Point mutations in a minibinder against a Bacillales Tox-MPTase4 domain

The starting design is a 71-residue minibinder whose three helices lie against a largely helical site on a Tox-MPTase4 domain-containing protein from Bacillales.

Target sequence: MKSNPTLYEVWHELSHYIQYKQIGKEAYSNLPRTSGPVPMNDLTKFNAPEQFVYDMLSNNPKRWNSLNEAEQLHANWYITQYGGIR

Starting design: MSKEERKEKIEELEEKIEEIEEKMKELAEDGDASEEEKRKVIDEAADVFDEWFDLVIEEQADDAEEAEENG

Modelled complex:
């Protein structure tokens, strides 16, 4: 995490941690994922860890509304770039 | 730091992360939290995650090296 972290960045890492602990090391390492940006929401290149993060935020109105507008825009952009479904 | 000491530190950090999780949930549920309160939680979390991540990466590298020696 970089200098001057944001609320979104903490939720992002915390959500990865939560998923890891919920399903365990082996299941987490076997989740489908990409190693970087993918073209055009190609569903054959799904990134399950990043989808979990997005769902943790977007499916909870209180969490989502605690993010400022720039953070919300970033989250929506990020998920489309890294192989998730918005 | 020995491998045993590192494992104990990782467990200690994970306990802190779970406390931070509860604080993050409380911040989201309580719309009245001050920006100062939010900043304190954010900064604490960043420090804990950075340390946890460094140790977990080191542990995974050691585990992979041992697997190669035994394979």
């Amino acid at each position: 995490m970089k200098s001057n972290p944001t609320l979104y960045e903490v939720w992002h890492e915390l959500s990865h941690y939560i998923q890891y602990k919920q399903i365990g090391k082996e299941a987490y390492s076997n989740l489908p994922r990409t190693s970087g940006p993918v073209p055009m929401n190609d569903l054959t290149k799904f990134n399950a860890p990043e989808q979990f993060v997005y769902d943790m935020l977007s499916n909870n109105p209180k969490r989502w509304n605690s993010l400022n507008e720039a953070e919300q825009l970033h989250a929506n952009w990020y998920i489309t770039q890294y192989g998730g479904i918005r | 730091m020995s491998k045993e000491e590192r494992k104990e530190k990782i467990e200690e950090l994970e306990e802190k992360i779970e406390e931070i999780e509860e604080k993050m949930k409380e911040l989201a549920e309580d719309g009245d939290a001050s920006e100062e309160e939010k900043r304190k939680v954010i900064d604490e979390a960043a420090d804990v995650f950075d340390e946890w991540f460094d140790l977990v990466i080191e542990e995974q590298a050691d585990d992979a090296e041992e697997a190669e020696e035994n394979g």

All structures here are computed, and every effect on binding is a judgment drawn from how a structure prediction model rates the interface, with nothing measured.

In the binder's first helix, Met24 rests on target Leu7, Val10, Trp11 and Leu14, and Glu21 lies along target Leu14 and Ile18. Binder Glu14, Ile17 and Glu18 gather around target Tyr17, with Glu18 donating or accepting a hydrogen bond there and Glu14 forming a salt bridge to target Lys21. Further along this helix, Ala28 meets target Lys62 and Arg63, and Glu29 pairs with that lysine.

From the second helix, binder Arg39 hydrogen-bonds to the backbone of target Pro5, while Ile42 and Ala45 cover target Val10. Binder Ala46, in the following loop, touches target Met1 and Pro5. In the third helix, Phe49 spans target Met1, Glu13, Leu14 and Tyr17, Asp50 bonds to the backbone of target Met1, and Trp52 leans on target Tyr17.

Each mutant carries a single mutation in the binder and is compared with the baseline, the best design up to that point. The starting design is the first baseline.

(1) D50K is predicted to be harmless. The third-helix aspartate accepts a hydrogen bond from the backbone of target Met1, whereas the lysine finds no stable partner. Binder Phe49 also leaves target Met1, and binder Arg39 gains a hydrogen bond to target Asn4. In this design the hold on the very start of the target chain seems dispensable, or its loss is offset by the new bond. The baseline is unchanged.

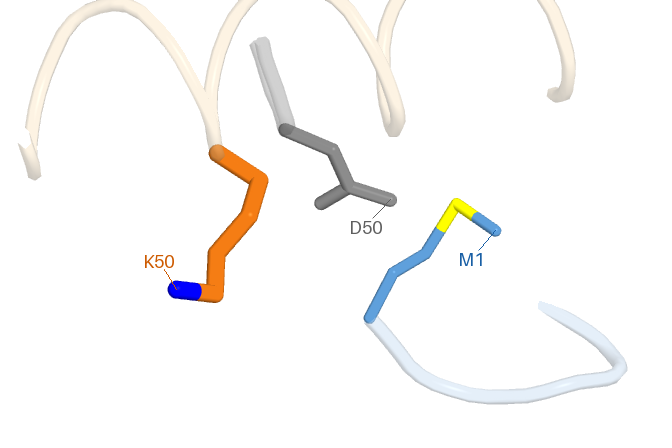
Close-up of D50K and target Met1, with the old side chain in gray, the new one in orange and the target in blue, as in all close-ups. Throughout, dashed lines are the polar contacts of just the one model drawn; the text follows the consensus of the predictions, so the two can differ.

(2) I42L ranks level with the baseline. The isoleucine in the second helix lies against target Pro5, Thr6, Leu7 and Val10, and leucine keeps all of these except the proline. The two side chains have the same size and nonpolar character, so the patch appears to accept either branching pattern. Ile42 is retained.

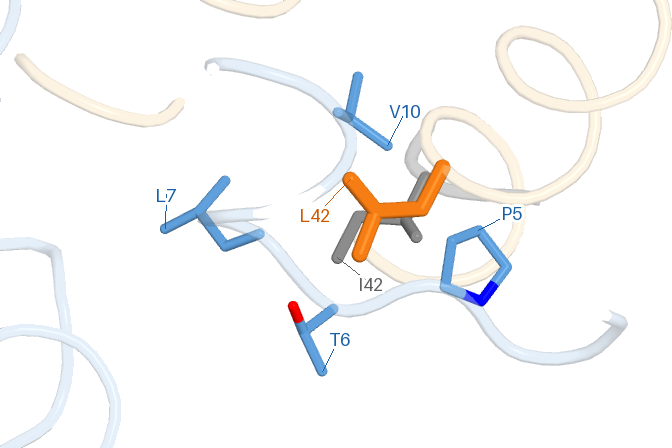
Close-up of I42L with target Pro5, Thr6, Leu7 and Val10.

(3) E21R is expected to enhance affinity. Old and new side chains both run from the first helix across target Leu14 and Ile18, so the local contacts do not explain the gain. Arginine's long aliphatic stem may cover these nonpolar residues more comfortably while holding its charge out toward water. Changes also appear in the third helix, where binder Phe53 now meets target Glu13 and binder Val56 meets target Tyr20, suggesting that the binder settles more closely on the site. The E21R mutant becomes the baseline.

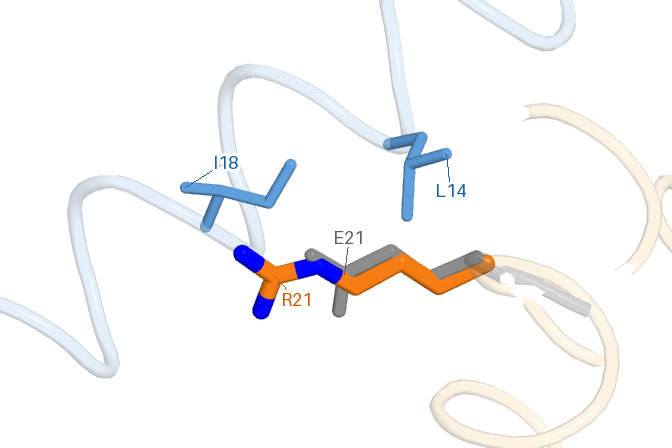
Close-up of E21R with target Leu14 and Ile18.

(4) With E59D, predicted binding is essentially unchanged. In the baseline, Glu59 of the third helix forms a salt bridge with target Lys25, and the shorter aspartate preserves it. The flexible lysine can presumably reach a carboxylate at either length. Elsewhere, binder Asp50 packs against target Met1 and binder Ala46 loses touch with target Pro5. The mutation is not kept.

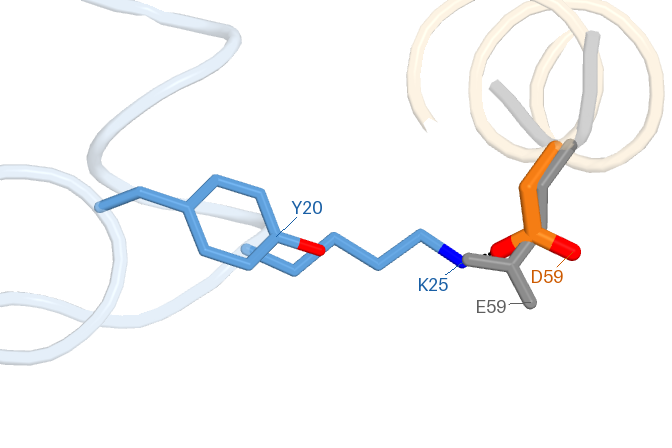
Close-up of E59D with target Tyr20 and Lys25.

(5) W52Y ranks neither better nor worse. The tryptophan in the third helix contacts target Tyr17 and Tyr20, while the smaller tyrosine reaches only Tyr17. Binder Phe53 joins in on target Tyr17, and binder Asp50 adds packing against target Met1. A single aromatic ring seems sufficient here, perhaps because its neighbor shares the work. Trp52 stays in the baseline.

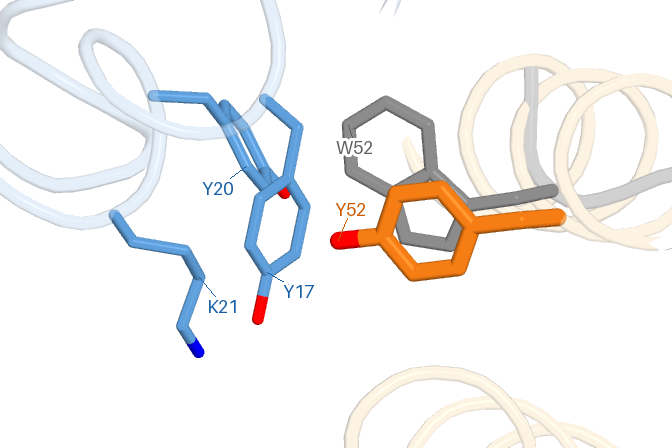
Close-up of W52Y with target Tyr17, Tyr20 and Lys21.

(6) M24F is predicted to be very harmful. Methionine extends from the first helix into the hydrophobic cluster of target Leu7, Val10, Trp11 and Leu14. Phenylalanine still touches Leu7 and Val10 but loses Trp11 and Leu14. As both side chains are nonpolar, the likely difference is shape: a slender, flexible chain can follow a recess that a rigid ring cannot. The baseline keeps Met24.

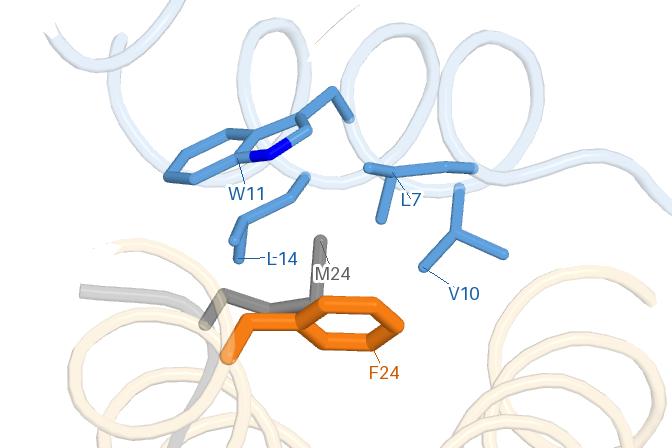
Close-up of M24F with target Leu7, Val10, Trp11 and Leu14.

(7) A46L leaves the ranking about where it was. The alanine, in the loop between the second and third helices, touches only target Pro5 in this baseline. Leucine extends the contact to target Glu9 and Val10, but binder Phe49 comes away from target Tyr17. There is apparently room for a larger side chain, though what it adds may be cancelled by the lost aromatic packing. It is not carried forward.

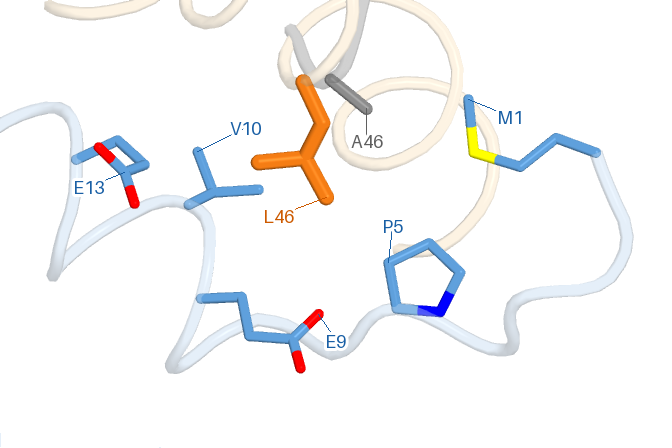
Close-up of A46L with target Met1, Pro5, Glu9, Val10 and Glu13.

(8) For R39F, predicted binding is far weaker. The arginine reaches from the second helix to hydrogen-bond with the backbone of target Pro5. With phenylalanine in its place, the binder can no longer be positioned on the target with confidence, so no new contacts can be described. The ring has no donor for a backbone carbonyl, which suggests that the arginine helps to anchor the binder on this loop. Arg39 remains.

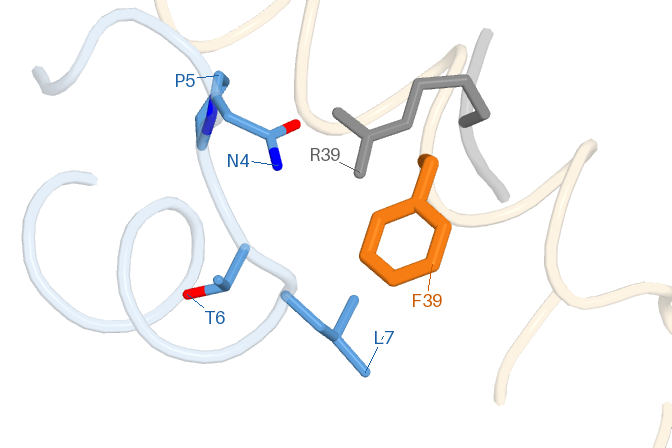
Close-up of R39F, with the mutant laid onto the baseline's pose and target Asn4, Pro5, Thr6 and Leu7 shown.

(9) E59R ranks worse than the baseline. The glutamate's salt bridge to target Lys25 gives way to a positive charge close to that lysine, although the arginine does hydrogen-bond to target Tyr20. Packing is also lost between binder Glu14 and target Lys21, binder Phe49 and target Tyr17, and binder Val56 and target Tyr20. Since aspartate is tolerated at this position, charge probably matters more than length, and the new hydrogen bond does not seem to repay the repulsion. The mutation is discarded.

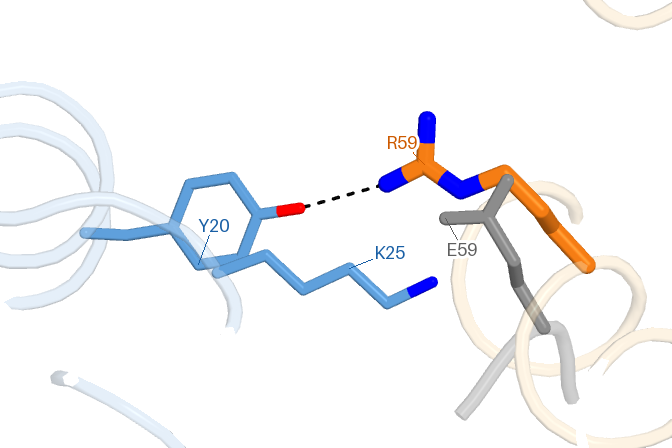
Close-up of E59R with target Tyr20 and Lys25.

(10) Q60D is predicted to be helpful. The glutamine in the third helix only grazes target Tyr20, Lys25 and Ser29, whereas the aspartate hydrogen-bonds to Tyr20 and rests against Lys25. A short acidic side chain plausibly suits this spot because it can accept a bond from the tyrosine hydroxyl while sitting beside a positive charge. Elsewhere, binder Lys38 gains contact with target Leu7, binder Ala46 leaves target Pro5, and binder Phe53 leaves target Glu13. This mutant, carrying E21R and Q60D, is the new baseline.

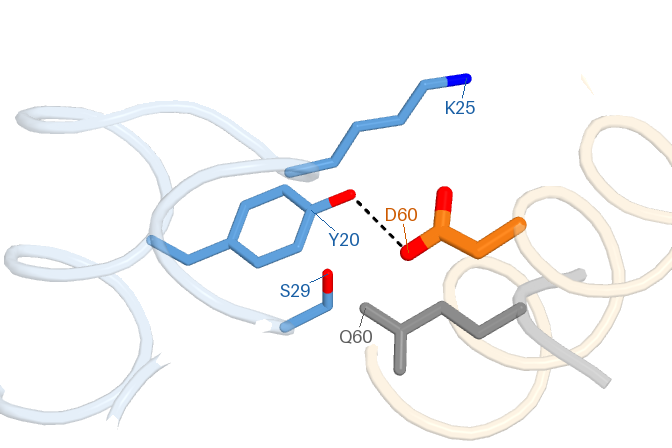
Close-up of Q60D with target Tyr20, Lys25 and Ser29.

(11) D60R is expected to reduce affinity sharply. The aspartate's hydrogen bond to target Tyr20 and its contact with target Lys25 both disappear, and the arginine holds no lasting contact of its own. The whole binder shifts, losing the packing of its Glu18, Ala28 and Lys38 on target Tyr17, Arg63 and Leu7, respectively. At this position the acid ranks above the neutral amide and far above the base, an order consistent with the influence of target Lys25, though arginine's bulk may contribute. Asp60 is retained.

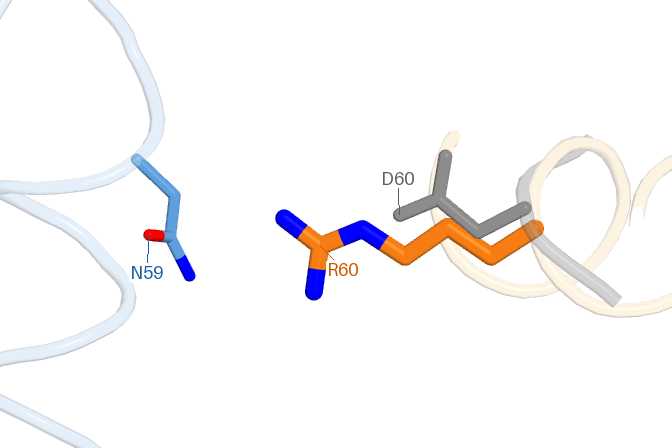
Close-up of D60R, with the baseline binder laid onto the new pose and target Asn59 shown.

(12) The D47A mutant ranks below the baseline. Neither aspartate nor alanine at this loop position makes a persistent contact with the target. Binder Lys38 loses target Leu7, while binder Glu29, Ala46 and Phe53 pick up target Lys62, Pro5 and Glu13, respectively. These contacts do not account for the result. The aspartate may help shape the turn into the third helix or contribute through its charge, but both ideas are conjecture. The baseline stands.

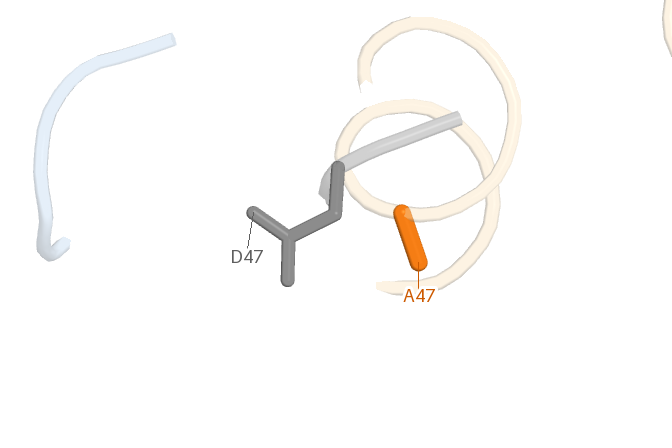
Close-up of D47A, with no target residue near enough to be drawn.

(13) Predicted binding is weaker with E14N. The glutamate in the first helix forms a salt bridge with target Lys21, but the shorter, uncharged asparagine only brushes that lysine and target Tyr17. Binder Phe53 gains target Glu13, and binder Lys38 loses target Leu7. Polarity alone does not appear to replace the reach and charge of glutamate, so Glu14 stays.

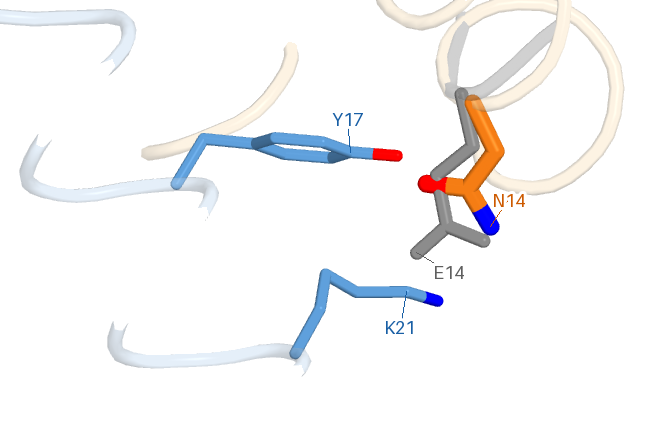
Close-up of E14N with target Tyr17 and Lys21.

(14) D50K, now made alongside E21R and Q60D, is predicted to be harmful. As in the first mutant, the hydrogen bond to the backbone of target Met1 is lost and the lysine has no regular partner. This time no bond forms between binder Arg39 and target Asn4, which might be why a previously tolerated mutation now carries a cost. The value of Asp50 seems to depend on the rest of the design, and the baseline keeps it.

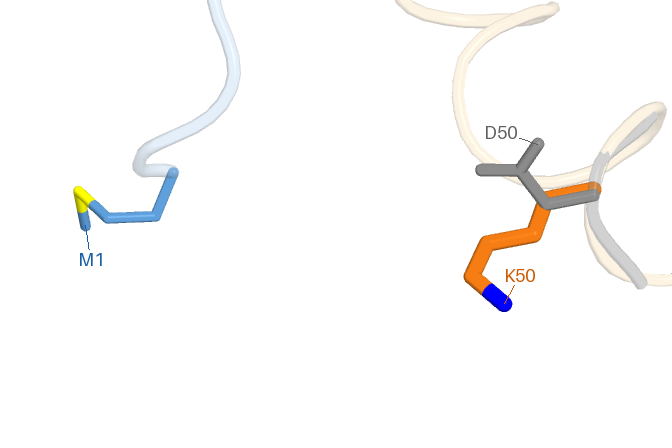
Close-up of D50K with target Met1.

(15) E14L ranks far worse. The salt bridge to target Lys21 is lost again, and the leucine makes only marginal contact with target Tyr17. Binder Ala28, Lys38 and Phe49 come off target Lys62, Leu7 and Tyr17, respectively, while binder Ala46 regains target Pro5. Both replacements for Glu14 remove its charge, and leucine may fare worse than asparagine because it puts a nonpolar group beside a lysine with little packing in return. The mutation is not adopted.

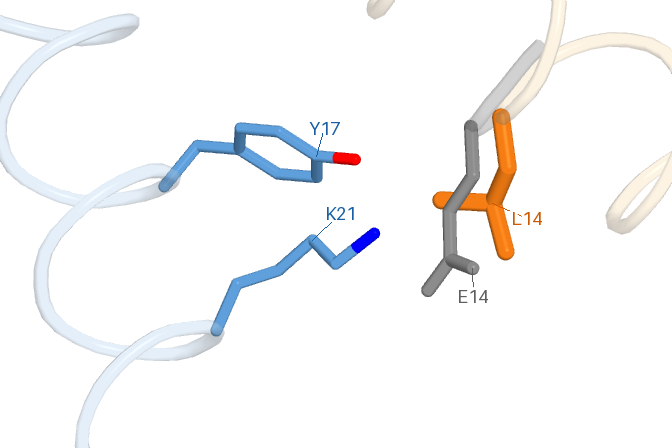
Close-up of E14L with target Tyr17 and Lys21.

(16) I42D is expected to cause a large loss of affinity. Isoleucine covers target Pro5, Thr6, Leu7 and Val10, and with aspartate the prediction settles on no reliable binding position. Burying a carboxylate against this mostly nonpolar patch would strip it of water without supplying a countercharge. Together with the tolerated leucine, this points to a need for a hydrophobic side chain. The baseline is unchanged.

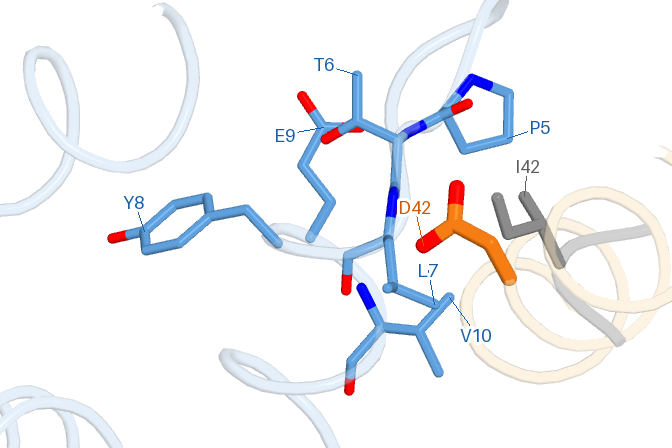
Close-up of I42D, with the mutant laid onto the baseline's pose and target Pro5, Thr6, Leu7, Tyr8, Glu9 and Val10 shown.

The best design overall is the tenth mutant, which carries E21R and Q60D. It ranks far better than the starting design, and its interface is predicted with confidence. Its third helix runs along the target from Met1 to Lys25, with binder Phe53 on target His16, Trp52 and Val56 on target Tyr20, and Asp63 in a salt bridge with target Lys25.

Final design: MSKEERKEKIEELEEKIEEIREKMKELAEDGDASEEEKRKVIDEAADVFDEWFDLVIEEDADDAEEAEENG

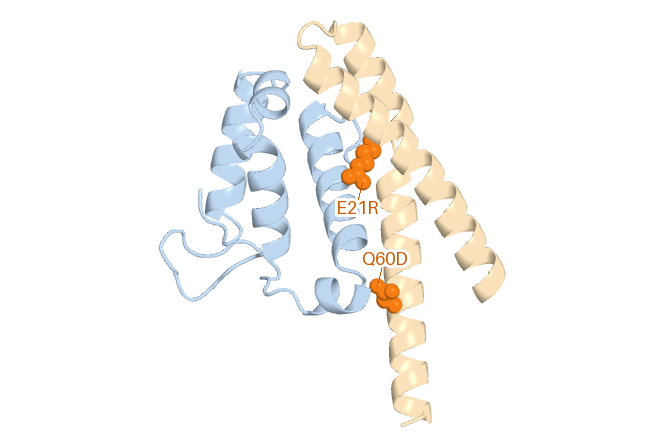
The whole final complex, with the target in pale blue, the binder in pale orange and the side chains that differ from the start as orange spheres.

For this target, the predictions favor a well-fitted nonpolar center with polar anchors on either side. The patch around target Leu7, Val10, Trp11 and Leu14 is best served by a flexible methionine at binder position 24 and an isoleucine or leucine at 42. Arginine is preferred to glutamate at binder position 21, over target Leu14 and Ile18. Either tryptophan or tyrosine at 52 suits target Tyr17, and extra bulk at 46 brings no predicted benefit.

On one side, the predictions favor acids facing the target's lysines: binder Glu14 for Lys21, and Asp60 along with glutamate or aspartate at 59 near Lys25, where Asp60 also bonds to target Tyr20. On the other, they favor binder Arg39 and, in the improved design, Asp50 as hydrogen-bond partners for the backbone of the target's N-terminal loop. Binder Asp47 is also worth keeping despite its lack of direct contact. The changes to avoid, by these predictions, are a rigid ring at binder position 24, an acid at 42, a positive charge at 59 or 60, and the loss of the polar anchors at 14 and 39.